Designing an antibody Fv against ClpS

The target is bacterial ClpS, the adapter protein that delivers substrates to the ATP-dependent Clp protease.

Target sequence: MATETVIRPEIEQQESTGESREPLFHLILLDDDEHTYQYVVVMLNRIFGYSPEKGFAIACMVDSQGQAIVMTGPKEQVLEKQRAIHSFGADPWMPTSKGSMTAIIEPAG

Starting antibody: VH: QVQLVQSGAEVKKPGSSVKVSCKASGGTFTDYDIHWVRQAPGQGLEWIGRIFPFIDITNYNQKFKGRATITADKSTSTAYMELSSLRSEDTAVYYCARRRGVLRSREYYWGQGTLVTVSS VL: QIQLTQSPSSLSASVGDRVTITCSASSSLSRIYWYQQKPGKAPKAWIYYTSNLQSGVPSRFSGSGSGTDYTLTISSLQPEDFATYYCQQMTSLPVTFGGGTKVEIK

Backbone model:
């Protein structure tokens, strides 16, 4: 369970342990009917540096479960990666794809 | 149209190997996740494993680990399943099944099946 | 590995009867798939993602369920529905199937 931040990141710069109390968030990739497994593998490699094996496992999880956590981390890092997912573009392997996949953010606690 | 055509029936002796082929037509071969499933006479379905040719990843049912080898030849759009050290209980119809590697895929296609009979 | 237990293993019913087949999982699933298999033929995809009918499947078929308990229902059994029905999960590897339910028409 992620600990709720009882001290803020700017206070944490003044404290040696503040990073461990920073609230964490899940970045959650949602399924859709516009993207291929190839797209997910390539996209996750480009944005997160994940191996093809990890990207494929995530694609399978998104497909079989409707969503998958692709990272957990501080809010600003998660927001940065969410923007990257949302700007990645349409799937070149799927002519009906109109744009990027969707990711949402939820507190990790 | 999507079709999966499997190689013909085989009769094998215990201890030998069999290699079943599954030729796909329709669509781009690397877009598909290819599974192998068997069915012993009068029994249910048993998953052997799968391959996703785009990145050449395989997964196997632990029951067949060390005996089953699943491969794909992209140039001929053909998947293969080889089962070694055959026993009489390996007598079954072996199916390949192709699922398009897209999220929320509705495309599930099965080959006609290949009867493998293991007897001395 | 996730075990799927289908019930009943076989049944005999009259044309027009409502038929219900259950599939119980040893742990929670996100989705389940159903296949129809007629004697001597390969299985056919029948229901995907728990409740969605494959193209060409008659509307008398329906699927439902969540967690560990899933059903396939035929609202008014027809002679062409004679077959064995299998449930399948791919939430966790290895992919597993139920033992099958053979439906016979009286």

Binder residues carry H: for the heavy chain or L: for the light, and unprefixed residues belong to ClpS. Numbering is sequential along each chain and follows no antibody scheme.

The site includes an acidic loop (Asp31, Asp32, Asp33) that leads through His35 and Thr36 into a helix bearing Tyr37 and Gln38. Another helical stretch contributes Pro52, Phe56 and Val62 through Gln65, and Trp93 and Met94 lie in a nearby loop.

All structures and outcomes here are computed predictions, not measurements. Each design is made from, and compared with, the best so far, called the incumbent.

1. What is the predicted binding consequence of L:T91S? Result: Improvement. This CDR-L3 residue only grazes Ser64 and Gln65, before and after the swap. Serine keeps the hydroxyl and sheds a methyl group, but the contacts do not explain the gain. This design becomes the incumbent.

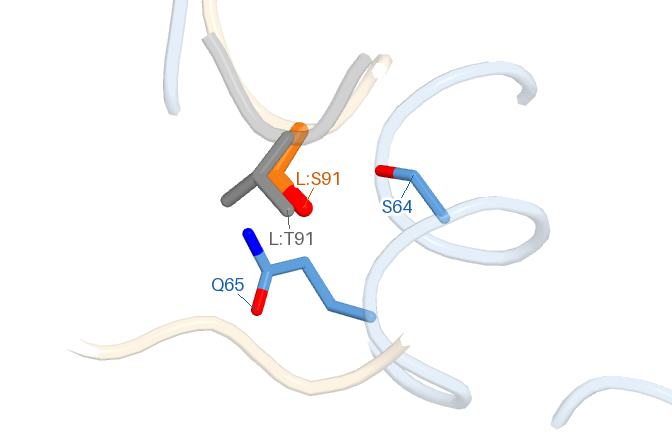
L:T91S beside Ser64 and Gln65, with the old side chain gray, the new one orange and target residues blue. Only one of the repeated predictions is pictured each time, with dashes for its possible hydrogen bonds; the description keeps to bonds found in a majority of the models.

2. Could you tell me whether H:V102P is predicted to lose or gain affinity? Result: It loses a great deal. Valine in CDR-H3 rests on Thr36, whereas proline meets Met94. Next door, H:Gly101 loses its backbone hydrogen bond with Tyr37, and H:Leu103 leaves Asp32 and Asp63. Proline's rigid ring probably distorts the loop. The incumbent stays.

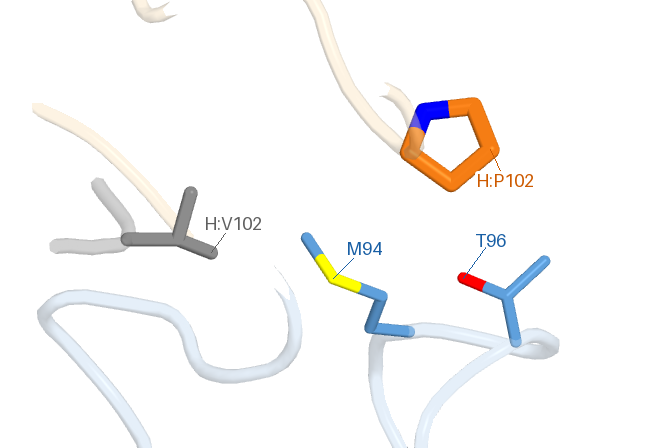
H:V102P near Met94 and Thr96, with the old binder laid onto the new pose.

3. What do H:I55W and H:L103N do to the modelled strength of the complex? Result: They weaken it greatly. In the incumbent, H:Ile55 of CDR-H2 lies against Pro52 and Phe56, while H:Leu103 of CDR-H3 nestles among Asp32, His35, Tyr37, Val62 and Asp63. The variant cannot be placed reliably, so its contacts are unknown. Either tryptophan's bulk or asparagine's polarity could be responsible, and neither swap is kept.

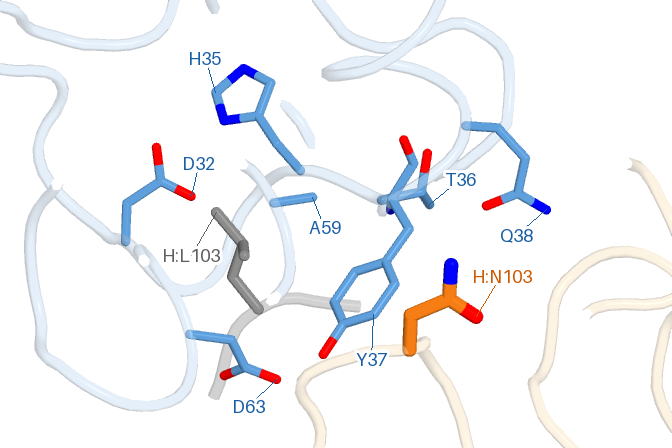
H:L103N laid onto the earlier design's pose, among residues including Asp32, His35, Tyr37 and Asp63.

4. Does H:F54S leave predicted affinity intact? Result: No, it drops sharply. The CDR-H2 phenylalanine packs against Gln38, which the small serine hardly reaches. The hydrogen bond from H:Asp31 to Gln38 also goes, along with some packing on Pro52 and Phe56. The ring may help seat its neighbors, and it stays.

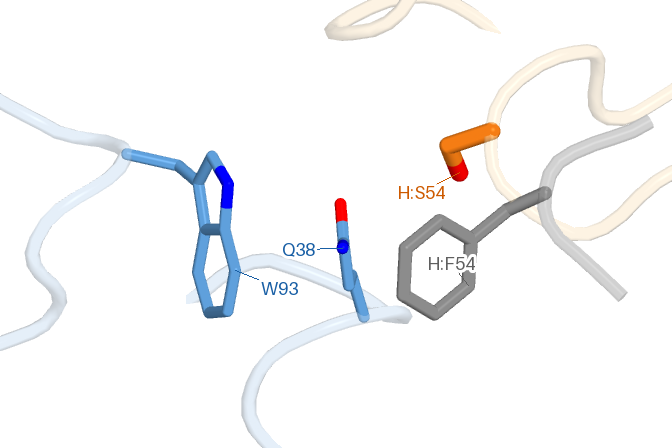
H:F54S with Gln38 and Trp93.

5. What verdict describes the predicted effect of H:F54E on binding? Result: Decline. The loss is large, although glutamate both touches Gln38 and hydrogen bonds to it. Again H:Asp31 loses Gln38 and H:Ile55 loses Pro52. Together with the serine design, this suggests that a broad hydrophobic ring is worth more here than a polar group. The swap is discarded.

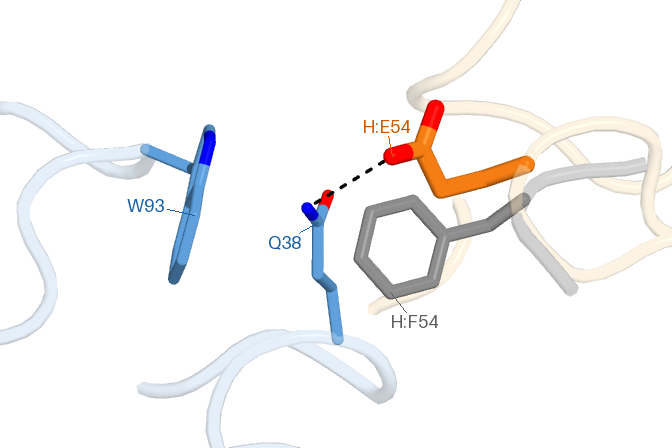
H:F54E with Gln38 and Trp93.

6. Is L:Y49K expected to lose or gain affinity relative to the incumbent? Result: It loses affinity. The CDR-L2 tyrosine hydrogen bonds to both the side chain and backbone of Asp63. Lysine instead forms salt bridges with Asp31 and Asp33, the binder shifts, and H:Gly101 loses its bond with Tyr37. Matching charges apparently do not repay the lost geometry, so tyrosine remains.

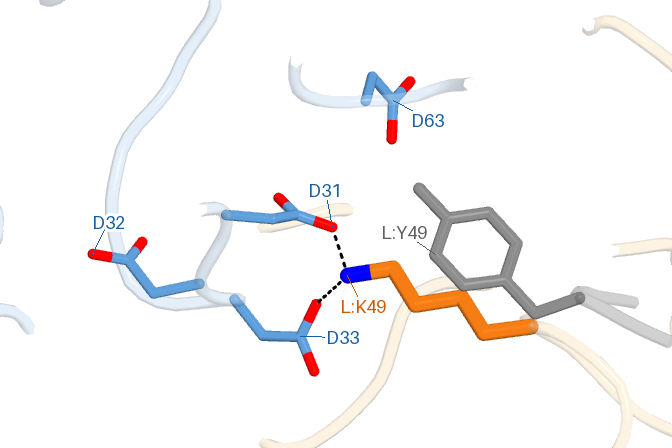
L:Y49K with Asp31, Asp32, Asp33 and Asp63.

7. What do H:F52Q and L:R31N do to the computed strength of the complex? Result: They weaken it severely. H:Phe52 in CDR-H2 ordinarily meets the rings of Tyr37 and Phe56. L:Arg31 in CDR-L1 pairs with Asp31, bonds to the Asp63 backbone and touches Ser64. The new amides offer neither a ring nor a charge, but no dependable pose emerges and the blame cannot be divided. Both swaps are dropped.

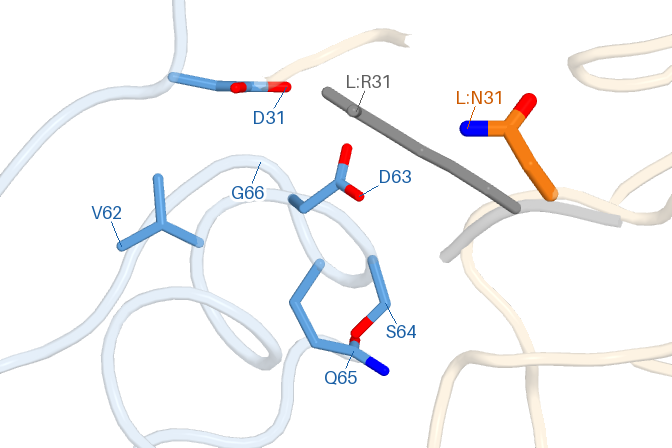
L:R31N with Asp31 and the stretch from Val62 to Gly66.

8. Does modelled affinity survive L:Y49G intact? Result: No, it falls steeply. Glycine gives up both hydrogen bonds to Asp63 and finds no stable contact of its own. With lysine also faring worse, the likely lesson is that tyrosine's ring holds its hydroxyl where Asp63 can use it. The incumbent stands.

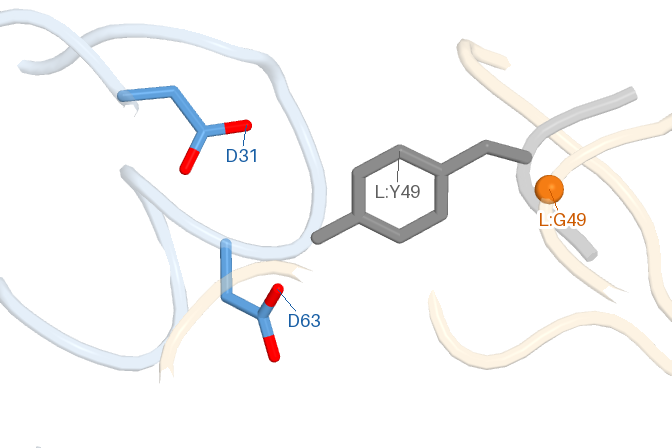
L:Y49G with Asp31 and Asp63.

9. What does H:V102K mean for predicted binding? Result: Improvement. Lysine keeps valine's contact with Thr36, reaches Met94 and forms a salt bridge with Asp33, while H:Leu103 gains contact with Asp31. A long, flexible side chain with a polar tip seems to suit this spot beside the acidic loop, though the swap does not separate charge from shape. This design is the new incumbent.

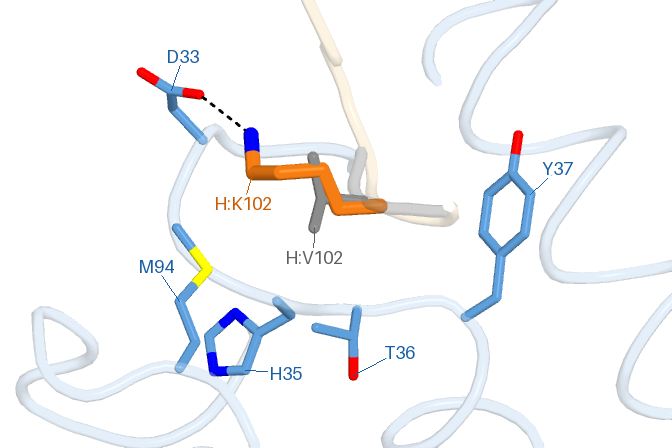
H:V102K with Asp33, His35, Thr36, Tyr37 and Met94.

10. Would you expect H:L103R with L:S30L to lose or gain affinity? Result: It loses heavily in the prediction. Arginine leaves leucine's niche and merely brushes Asp33, and the shifted binder loses its backbone bonds with His35 and Tyr37. In CDR-L1, L:Leu30 still touches Gln65 but lacks serine's bond to that backbone. The arginine looks more disruptive, although the pairing prevents a firm attribution. Neither is kept.

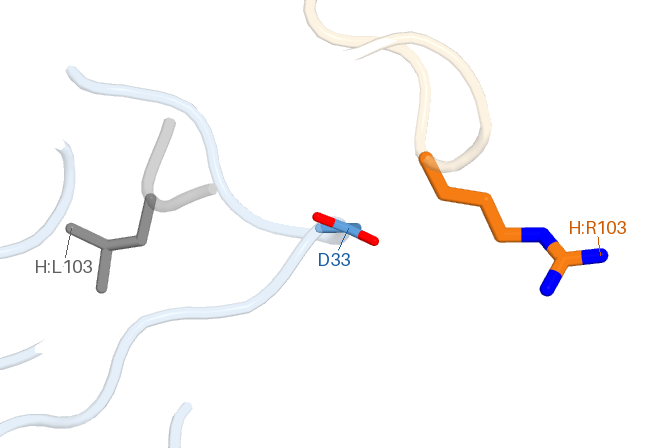
H:L103R near Asp33, with the old binder laid onto the new pose.

11. What do H:D33L and H:G101A do to the predicted strength of the complex? Result: They strengthen it. In CDR-H1, H:Asp33 only skims Tyr37 and Phe56, whereas leucine packs against both. In CDR-H3, alanine preserves glycine's backbone bond with Tyr37 and adds packing on that residue. Both swaps plausibly help cover the aromatic patch with nonpolar surface, but their separate shares are unknown. Both enter the incumbent.

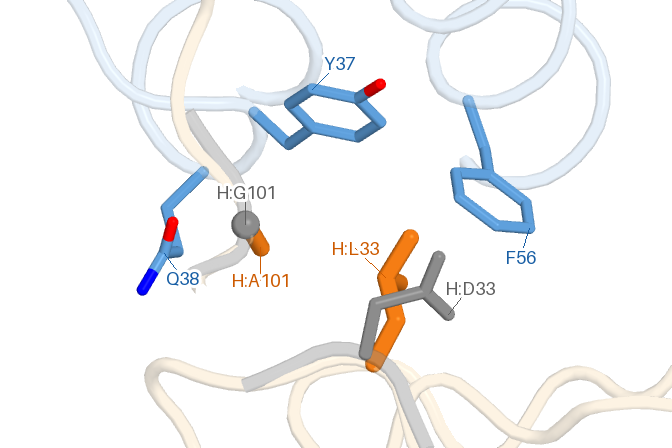
H:G101A and H:D33L with Tyr37, Gln38 and Phe56.

12. Do H:R50I and H:K102M leave computed affinity intact? Result: No, it drops. Isoleucine in CDR-H2 touches Phe56, as arginine does. Methionine lies against Thr36 and Met94 but cannot pair with Asp33. Elsewhere the light chain gains hydrogen bonds to Ser64 and Gln65, yet H:Ile55 leaves Phe56 and H:Leu103 leaves Tyr37. Poorer coverage of these rings may be the cost, and either swap could cause it. The incumbent holds.

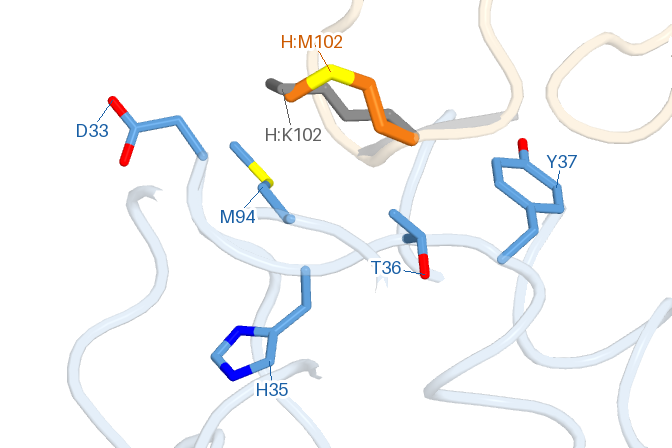
H:K102M with Asp33, His35, Thr36, Tyr37 and Met94.

13. Which word sums up the predicted binding consequence of H:L103D? Result: Decline. It is a large one. Aspartate forfeits leucine's packing and its backbone bond with His35, ending up just within reach of Asp33. The binder moves, and H:Ala101 loses its bond with Tyr37. A carboxylate is probably unwelcome in a snug niche lined with aspartates, so leucine stays.

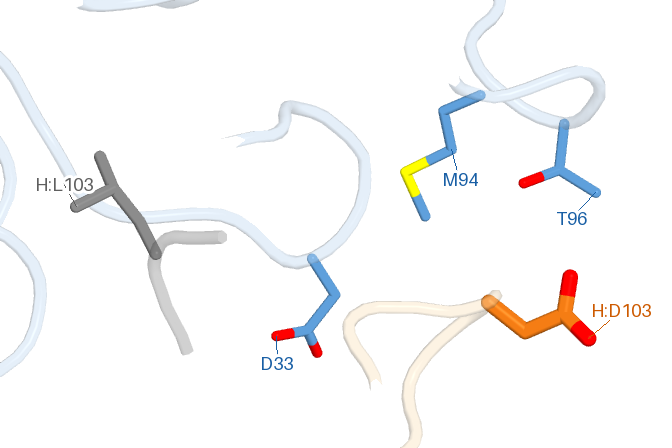
H:L103D with Asp33, Met94 and Thr96, the old binder laid onto the new pose.

14. Can you say whether H:K102Q loses or gains predicted affinity? Result: Neither, to any notable degree. Glutamine keeps the Met94 contact while giving up the salt bridge with Asp33. That suggests the charge is dispensable, and that lysine's advantage over valine may come from its length and polar end. The incumbent keeps lysine.

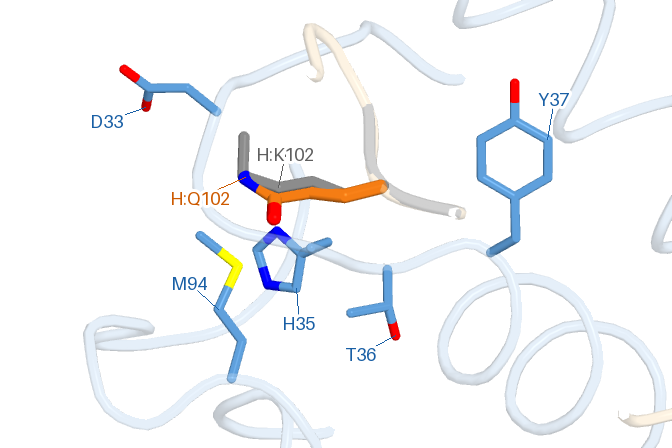
H:K102Q with Asp33, His35, Thr36, Tyr37 and Met94.

15. What does H:T30Y do to the modelled strength of the complex? Result: Nothing notable. The CDR-H1 threonine scarcely meets Gln38. Tyrosine bonds to it through the backbone, leaving the new ring unused. Meanwhile H:Asp31 loses its bond to Gln38 and L:Ser30 its bond to Gln65, so gains and losses may cancel. The swap is not adopted.

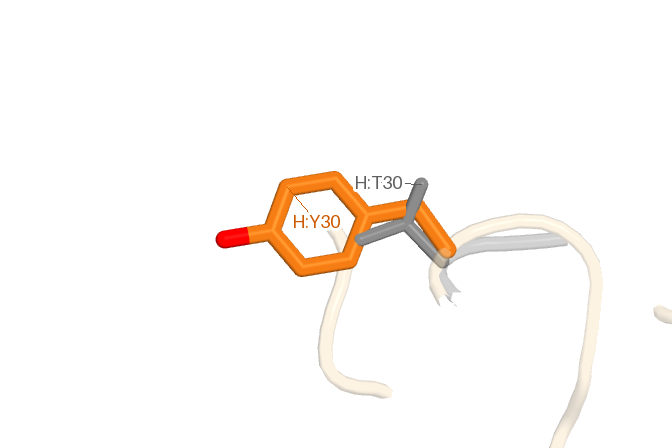
H:T30Y, with no target residue close enough to be drawn.

16. Does H:L103N on its own leave predicted affinity intact? Result: No, it drops greatly. Asparagine abandons leucine's niche for a hydrogen bond to Thr96. The pose changes, costing contacts with Tyr37, Phe56 and Trp93. Since asparagine is neutral and close to leucine in size, lost hydrophobic packing is the likeliest thread linking it to the aspartate and arginine designs. The incumbent is unchanged.

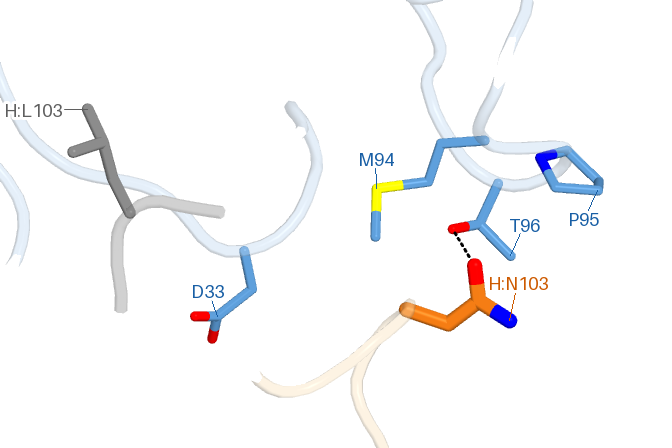
H:L103N with Asp33, Met94, Pro95 and Thr96, the old binder laid onto the new pose.

The best overall is design 11, which carries L:T91S, H:V102K, H:D33L and H:G101A. It is predicted to bind far better than the start, and its interface is modelled with confidence.

Final antibody: VH: QVQLVQSGAEVKKPGSSVKVSCKASGGTFTDYLIHWVRQAPGQGLEWIGRIFPFIDITNYNQKFKGRATITADKSTSTAYMELSSLRSEDTAVYYCARRRAKLRSREYYWGQGTLVTVSS VL: QIQLTQSPSSLSASVGDRVTITCSASSSLSRIYWYQQKPGKAPKAWIYYTSNLQSGVPSRFSGSGSGTDYTLTISSLQPEDFATYYCQQMSSLPVTFGGGTKVEIK

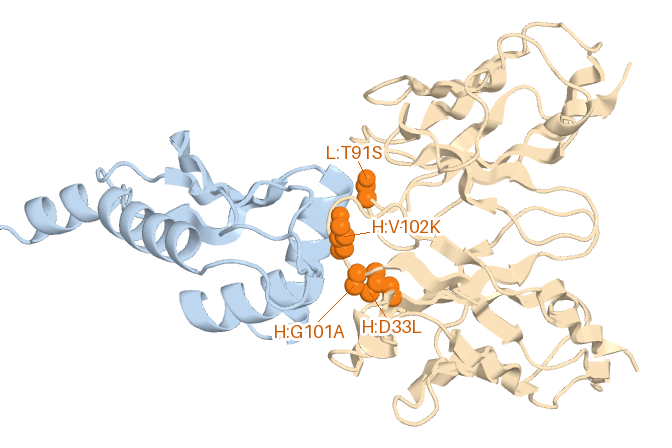
The final complex, with ClpS pale blue, the binder pale orange and side chains that differ from the start as orange spheres.

The predictions favor a hydrophobic anchor at H:Leu103, set among His35, Tyr37, Val62 and the surrounding aspartates, with CDR-H3 backbone bonds to His35 and Tyr37. They also favor nonpolar cover over Tyr37 and Phe56, where H:Leu33 and H:Ala101, tested as a pair, join H:Phe52, H:Ile55 and H:Ile57. The ring of H:Phe54 is preferred against Gln38 and Trp93.

On the acidic side, the favored design keeps L:Tyr49 hydrogen bonded to Asp63, with salt bridges from H:Arg99 to Asp63 and from H:Arg104 and L:Arg31 to Asp31. Position H:102 does best with a long polar residue, lysine or glutamine, and L:91 prefers serine to threonine. The predictions argue against proline at H:102, polar or charged residues at H:103 or H:54, and trading away L:Tyr49, even for new salt bridges.